The surface that the binder covered on the target, a minor capsid protein, joined a helical stretch to the face of a sheet. The helical part presented arginine and lysine beside leucine and methionine, while the strands presented tyrosines, histidines and charged residues of both signs.

Target sequence: MAFAILRHSKRGALMNNLMIHSCTYEAPATSDRDGNKTYGAPVELQRVRVVMELATVRNNEGEAKNDVGTLYYTPFVSSPQIIPEELARVTWQGKTYTIRKVYPCYTQGGEVVHHYEAALV

The binder was a 69-residue minibinder whose starting version could not be placed on the target with confidence.

Starting sequence: RGNRMSPKEIYKEMREPLKEEAKKEGREEFKELLKEVLSDAFPILGPRKPITDEELDEFVEKVLEDLYQ

The predicted pose of the binder on its target:
Amino acid sequence: MAFAILRHSKRGALMNNLMIHSCTYEAPATSDRDGNKTYGAPVELQRVRVVMELATVRNNEGEAKNDVGTLYYTPFVSSPQIIPEELARVTWQGKTYTIRKVYPCYTQGGEVVHHYEAALV
Amino acid sequence: RGNRMSPKEIYKEMREPLKEEAKKEGREEFKELLKEVLSDAFPILGPRKPITDEELDEFVEKVLEDLYQ
């Protein structure tokens, strides 16, 4: 079995071919006393994957509050090392999204996060 | 329609790097690496329904046939 509880150089290098996107990540905004909201400093995430779902569908899906995409981030491949946060702002291909929910997905042993799925709205 | 990729689509994106790695390893060592990589990739990008071990083994054999032609 892999030892690569944390990482495996060949395994990670091969995953690079699936993690081909970059995006801008800004930690969730905080408010000062005057009510001004300031997001965290922009961080350029490398080697992530952004998959757009219903946002550009070819037909009229119910617009509701469905997520429009998913950001995939894995600590084994993606950089810099962050933990994606709900309400963070993500800019991808010139459009800005908010992370609604972050789902950690664990390795088979259940102790290490294999990747995060961040729902974008 | 989901934005998830089929196993074939994932393999297509990985084919050239996998082919290069297969040249550097013995067949059985590469087979195990391939299983590990696909087990990583499928939960991230593949079908939402979990793949069974049998389905994975069957797909791995198809990939090996393709790469060792």
């Amino acid at each position: 079995m892999a030892f690569a509880i944390l990482r495996h150089s060949k395994r990670g290098a091969l995953m690079n071919n699936l993690m081909i996107h970059s995006c801008t990540y800004e930690a969730p905004a905080t408010s000062d006393r005057d009510g001004n909201k300031t997001y965290g400093a922009p961080v350029e995430l490398q080697r992530v994957r952004v998959v757009m779902e219903l946002a550009t569908v070819r037909n009229n899906e119910g617009e509701a509050k469905n997520d429009v995409g998913t950001l995939y981030y894995t600590p084994f491949v993606s950089s810099p090392q962050i933990i994606p946060e709900e309400l963070a702002r993500v800019t991808w291909q010139g459009k800005t999204y908010t992370i609604r929910k972050v789902y950690p997905c664990y390795t088979q042993g259940g102790e290490v996060v294999h990747h995060y799925e961040a729902a974008l709205v | 329609r989901g934005n998830r990729m089929s196993p074939k689509e994932i393999y297509k994106e990985m084919r050239e790097p996998l082919k290069e790695e297969a040249k550097k390893e013995g067949r059985e060592e590469f087979k195990e690496l391939l299983k590990e990589v696909l087990s990583d990739a499928f939960p991230i990008l593949g079908p939402r329904k979990p793949i069974t071990d049998e389905e994975l083994d069957e797909f791995v054999e198809k990939v090996l046939e393709d790469l060792y032609q």

All structures and outcomes described here were computed, not measured. Each mutant was made from and compared with the template, meaning the best design up to that point.

## Mutant 1: L33V

The L33V mutation, in the binder's second helix, ranked worse than the template. Valine is shorter than leucine and less suited to a helix, which may have mattered, but neither design had a reliable bound structure from which to read contacts.

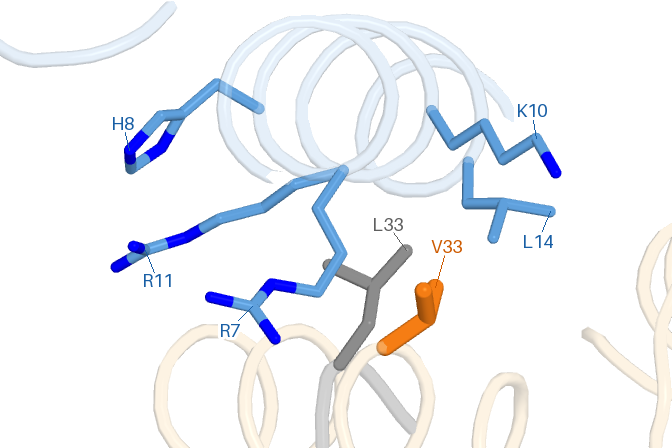
L33V is shown with the old side chain in gray, the new one in orange, and target residues including Arg7, Lys10, Arg11 and Leu14 in blue. Here and below, any dashes link polar atoms that lie close in one sampled model; a bond that most other predictions lack is treated as absent in the text.

## Mutant 2: L33F

At the same position, L33F was computed to be unfavorable. The placement remained uncertain, so contacts offered no explanation. With both a smaller and a larger hydrophobic residue ranking lower, the position appeared to prefer the shape of leucine.

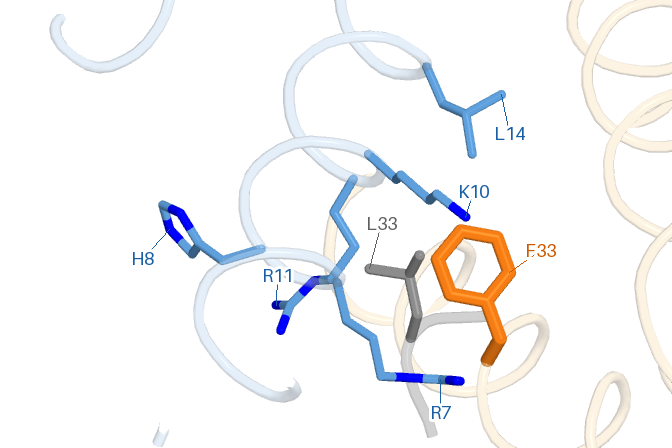
L33F is shown beside target Arg7, Lys10, Arg11 and Leu14.

## Mutant 3: M14Y

M14Y, in the binder's first helix, was expected to reduce affinity. It exchanged a flexible methionine for a rigid aromatic ring, but neither version was docked with enough certainty to show why this mattered.

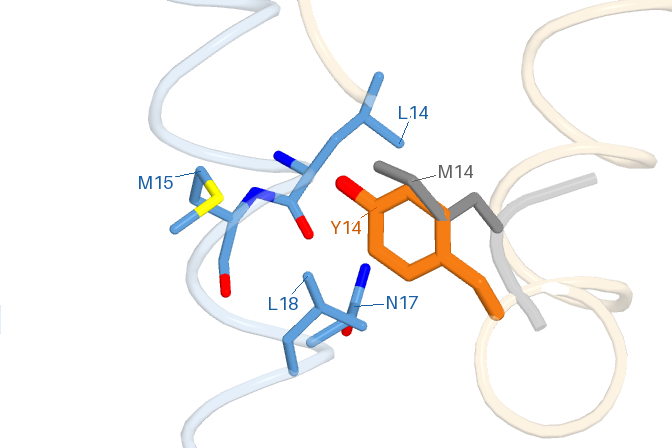
M14Y is shown with target Leu14, Met15, Asn17 and Leu18.

## Mutant 4: A41Y

The second-helix mutation A41Y ranked worse, leaving the starting design as the template. Tyrosine needs much more room than alanine, although without a dependable model of either complex, crowding was only a possible cause.

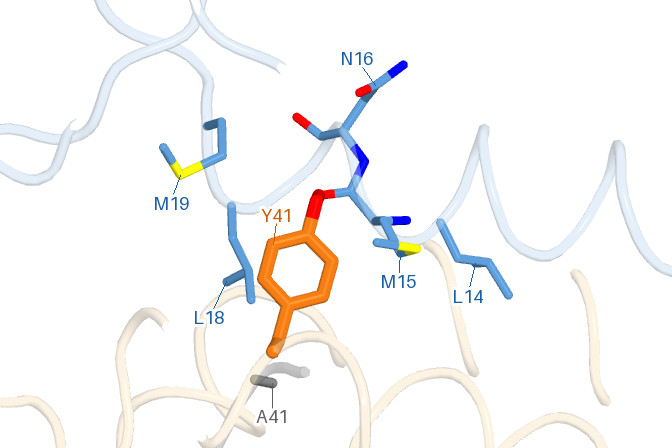
A41Y is shown near target Leu14, Met15, Leu18 and Met19.

## Mutant 5: G26S

G26S, in the loop between the binder's helices, was computed to be favorable, and this mutant became the template. The binder now took a well-defined position on the target, yet its Ser26 made no consistent contact there. The benefit was presumably indirect: serine allows fewer backbone conformations than glycine and may have steadied the arrangement of the helices.

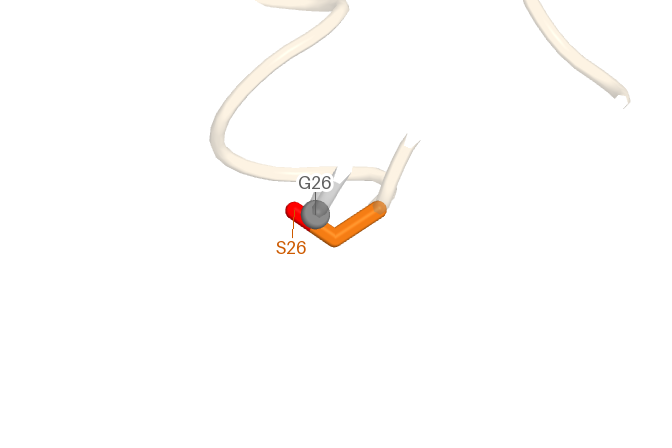
G26S is shown with no target residue near enough to be drawn.

## Mutant 6: R1G

R1G, at the binder's N-terminus, ranked about the same as the template and was not kept. Binder Arg1 had no persistent partner, and the glycine only grazed target Glu53 and Thr70, so little changed at the interface.

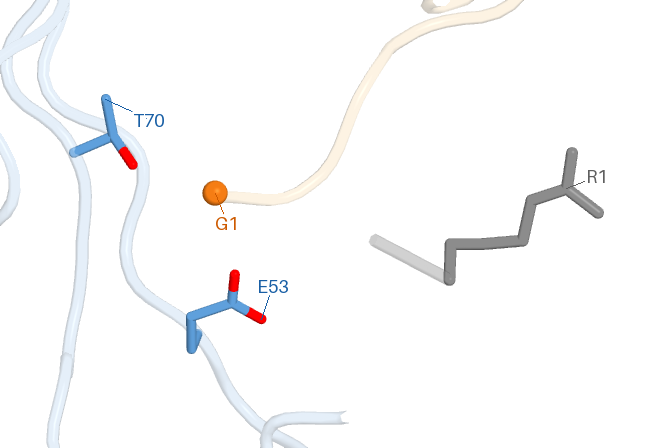
R1G is shown with target Glu53 and Thr70, the old binder superimposed on the new pose.

## Mutant 7: P17V

In the first helix, P17V was expected to reduce affinity. Binder Pro17 had rested against target Asn17, whereas the valine mutant could not be placed reliably. Proline usually disrupts a helix, but here its ring or the bend it tends to impose may have suited the target surface.

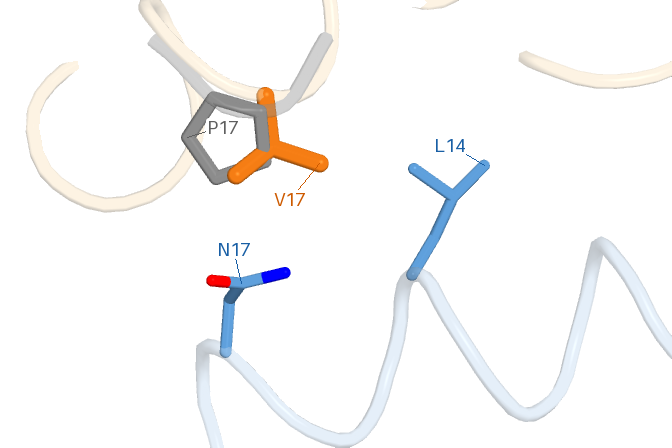
P17V is shown beside target Leu14 and Asn17.

## Mutant 8: I44H

I44H, in the second helix, ranked far worse. Binder Ile44 had nestled among target Tyr72, Thr74, His114 and His115, and with histidine the complex lost its defined arrangement. A flat, polar ring was probably a poor substitute for a branched hydrocarbon against this largely aromatic patch.

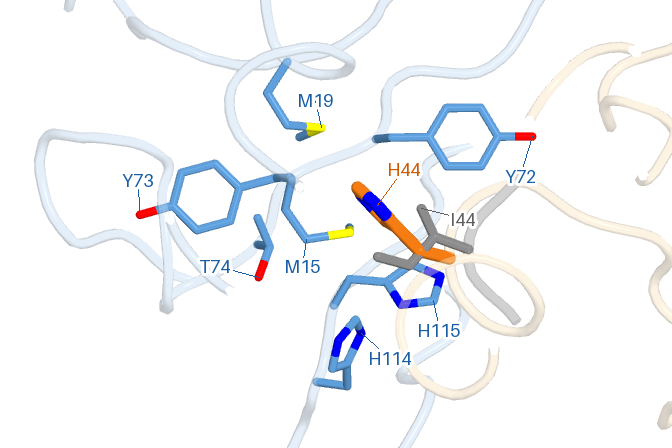
I44H is shown among target residues including Tyr72, Thr74, His114 and His115.

## Mutant 9: D40R

The charge reversal D40R, in the second helix, was computed to be strongly unfavorable. Binder Asp40 had formed a salt bridge with target Arg11 and a hydrogen bond to His114, while lying against Met15 and Phe76. The mutant gave no trustworthy bound structure. Arginine probably turned attraction to target Arg11 into repulsion, at a position that linked the helical and sheet portions of the site.

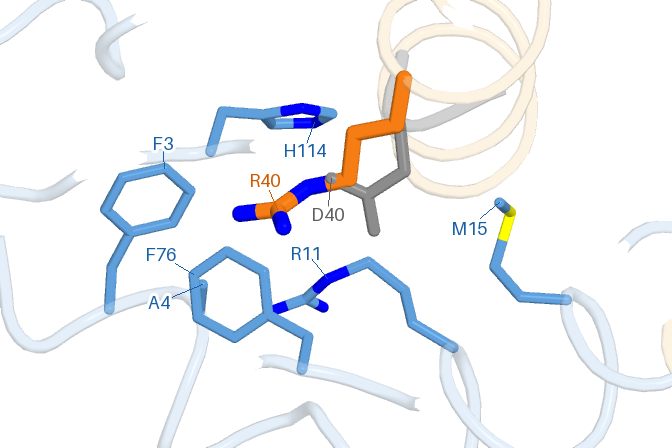
D40R is shown with target residues including Arg11, Met15, Phe76 and His114.

## Mutant 10: G2R

G2R, in the N-terminal loop, ranked better and joined G26S in the template. Binder Gly2 had only brushed target Glu53, and the arginine made no lasting contact with the target. The contacts therefore did not explain the gain.

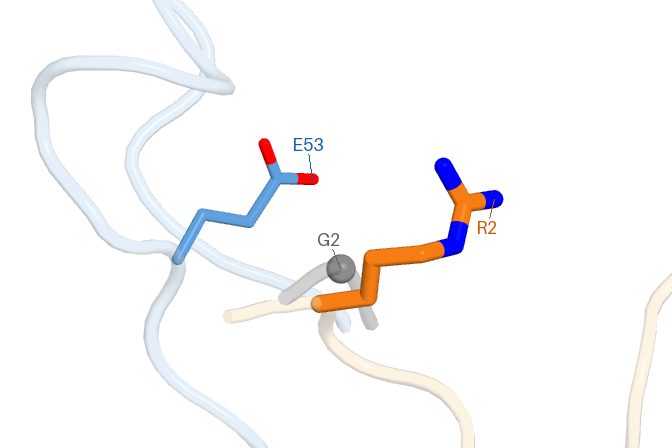
G2R is shown near target Glu53.

## Mutant 11: I44V

Shortening a second-helix side chain by I44V was expected to reduce affinity. Valine kept the contacts with target Tyr72 and His115 but no longer reached Thr74 or His114. Elsewhere, binder Ala41 lost touch with target Met15, while binder Glu36 came against target Arg11. Together with I44H, this suggested that the patch needed both the hydrophobic character and the full length of isoleucine.

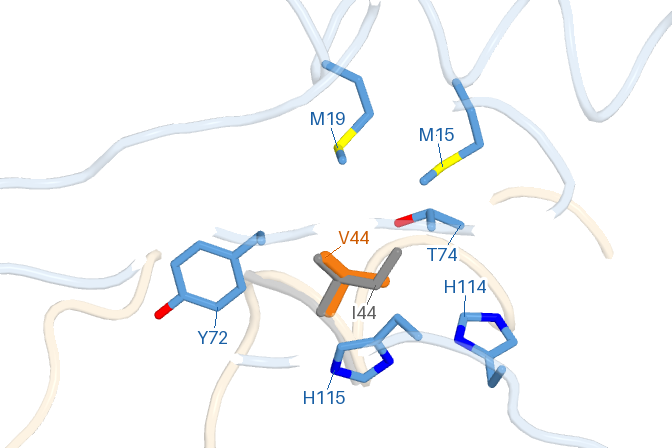
I44V is shown with target residues including Met15, Tyr72, Thr74, His114 and His115.

## Mutant 12: E21Q

E21Q, in the first helix, was computed to be unfavorable. Binder Glu21 had lain along target Lys10 and formed a salt bridge with it; glutamine leaned on target Leu14 instead. Because the two side chains are similar in size, the missing charge was the likely cause, and a new contact between binder Asp40 and target Arg11 did not compensate.

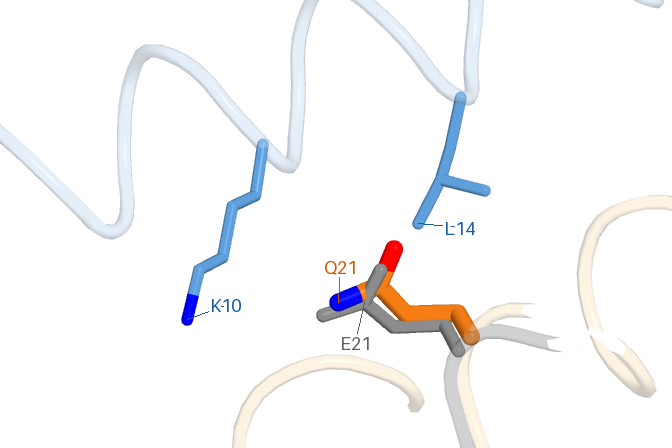
E21Q is shown beside target Lys10 and Leu14.

## Mutant 13: A41M

The A41M mutant ranked far worse than the template. In the second helix, binder Ala41 had sat against target Met15, and with methionine the binder's placement became uncertain. As tyrosine had also ranked lower here, the space probably accommodated little more than a methyl group.

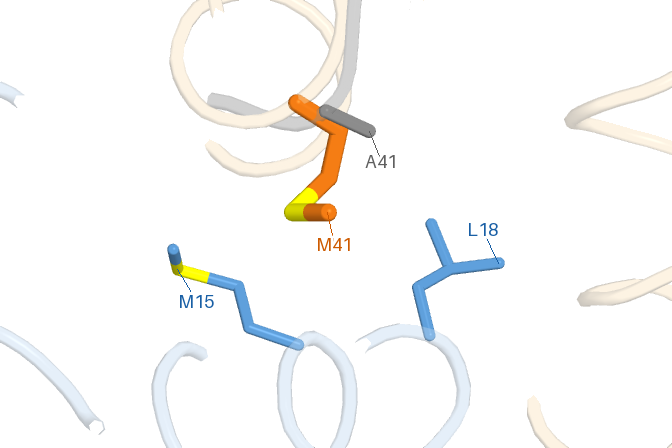
A41M is shown next to target Met15 and Leu18.

## Mutant 14: E25Y

E25Y, in the loop between the helices, was expected to reduce affinity sharply. Binder Glu25 had formed a salt bridge with target Lys10, which neutral tyrosine could not supply, and the mutant had no dependable docked position. As with E21Q, the result pointed to a need for negative charge around this lysine.

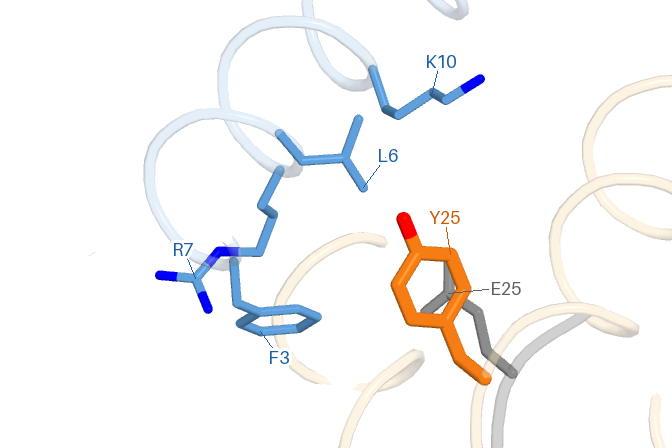
E25Y is shown with target Phe3, Leu6, Arg7 and Lys10.

## Mutant 15: L33S

L33S was computed to be highly unfavorable. From the second helix, binder Leu33 had contacted target Arg7, Lys10, Arg11 and Leu14, while the serine mutant could not be positioned with confidence. Arginine and lysine have long hydrocarbon stems, so even a charged surface can offer a hydrophobic seat. Serine was probably too small and polar to fill it, and the earlier valine and phenylalanine results suggested that shape also mattered.

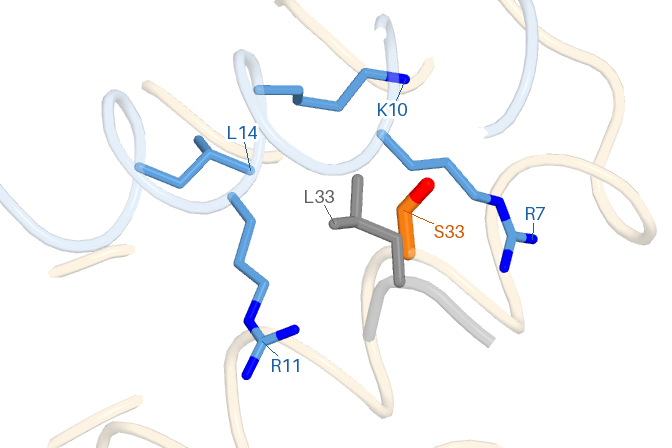
L33S is shown among target Arg7, Lys10, Arg11 and Leu14.

## Mutant 16: P43Y

P43Y, in the second helix, was expected to enhance affinity greatly and was carried into the template. Binder Pro43 had offered only a backbone hydrogen bond to target His115. Tyrosine lay against target Cys105, Tyr106, His114 and His115 and formed a hydrogen bond to the backbone of Tyr106. Nearby, binder Glu36 gained contact with target Arg11, and binder Asp40 exchanged packing against target Phe76 for packing against His114. The gain plausibly came from a ring that extended the interface across the strands and carried a hydroxyl able to reach their backbone, although removing a helical proline may also have helped.

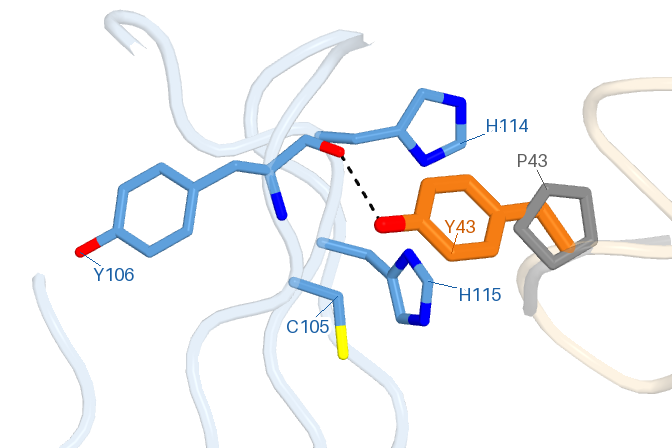
P43Y is shown with target Cys105, Tyr106, His114 and His115.

## Mutant 17: Y43H

At the same position, Y43H ranked worse, so tyrosine stayed. Histidine still contacted target His114 and His115 and formed a hydrogen bond to His114, but the interactions with Cys105 and Tyr106 were gone. Binder Asp40 regained target Phe76, and the packing of binder Glu36 shifted from target Arg11 to Arg7. An aromatic ring alone was apparently insufficient without the longer reach of tyrosine.

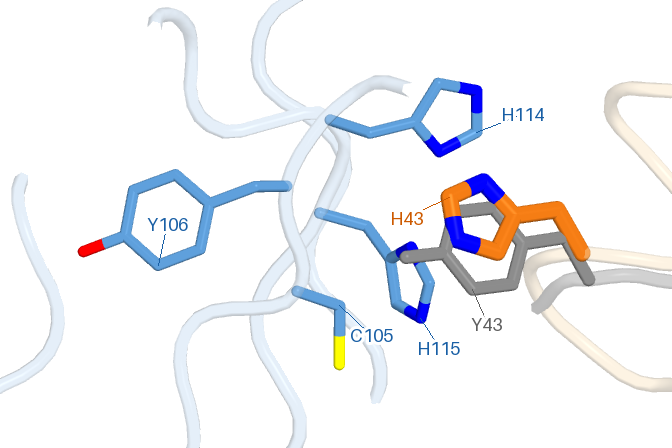
Y43H is shown beside target Cys105, Tyr106, His114 and His115.

## Mutant 18: R2G

R2G, which restored the original residue in the N-terminal loop, was computed to be favorable and entered the template. Binder Arg2 had by then made only glancing contacts with target Glu53, Thr70 and Tyr72. Glycine formed a backbone hydrogen bond to target Glu53, and binder Arg1 gained a salt bridge with target Glu117. Its flexibility may have let the terminus settle onto the sheet. Because the opposite mutation had ranked better before P43Y was present, the preference at this position seemed to depend on the rest of the interface.

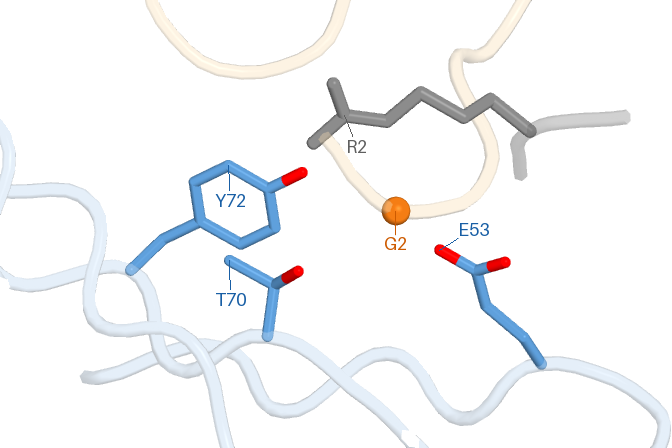
R2G is shown with target Glu53, Thr70 and Tyr72, the old binder superimposed on the new pose.

## Mutant 19: E13Y

The first-helix mutation E13Y was expected to reduce affinity and was not kept. Binder Glu13 had rested on target Leu18 and formed a salt bridge with target Arg49, whereas tyrosine merely skimmed Leu18. Losing the charge pair with no better packing in return probably accounted for the result.

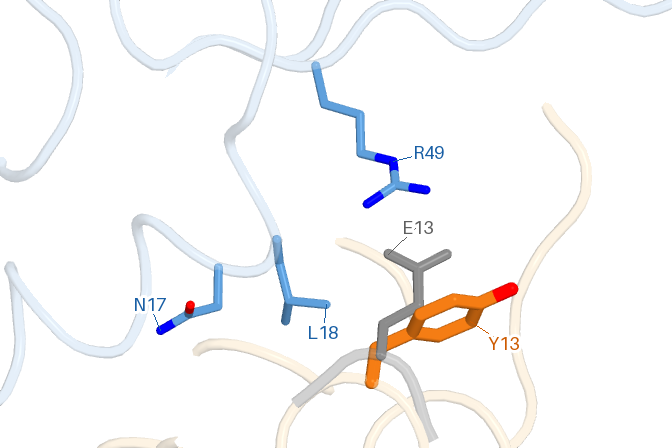
E13Y is shown near target Asn17, Leu18 and Arg49.

## The resulting design and its interface

The best design overall was mutant 18, with the sequence: RGNRMSPKEIYKEMREPLKEEAKKESREEFKELLKEVLSDAFYILGPRKPITDEELDEFVEKVLEDLYQ

It ranked far better than the starting design, and its interface was predicted with confidence. It differed from the start only by G26S and P43Y, since G2R had been reversed.

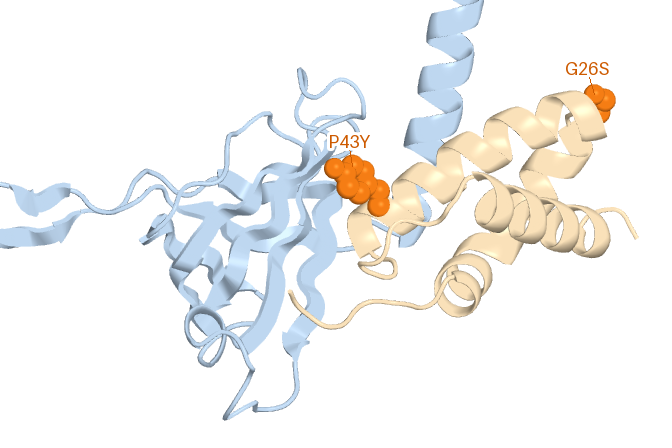
The whole complex is shown with the target in pale blue, the binder in pale orange, and the side chains changed by G26S and P43Y as orange spheres.

The predictions favored a binder whose second helix carried closely fitted side chains: Leu33 against the target's helical stretch, a small Ala41 against target Met15, Ile44 in the patch around target Tyr72 and His115, and Tyr43 reaching target Cys105 and Tyr106. Around these, they favored acidic residues facing the target's positive charges, with binder Asp40 paired to target Arg11, binder Glu21 and Glu25 to target Lys10, and binder Glu13 to target Arg49. In the binder's first helix, Met14 was preferred to tyrosine and Pro17 to valine. In its loops, Ser26 was favored, as was Gly2 once Tyr43 was present.

The changes to avoid, according to the predictions, were above all polar residues at binder positions 33 and 44, added bulk at 41, and removal or reversal of the paired negative charges. Tyrosine was favored at position 43, where it reached additional target surface, but not where it displaced a salt bridge or an existing hydrophobic side chain at positions 13, 14, 25 and 41.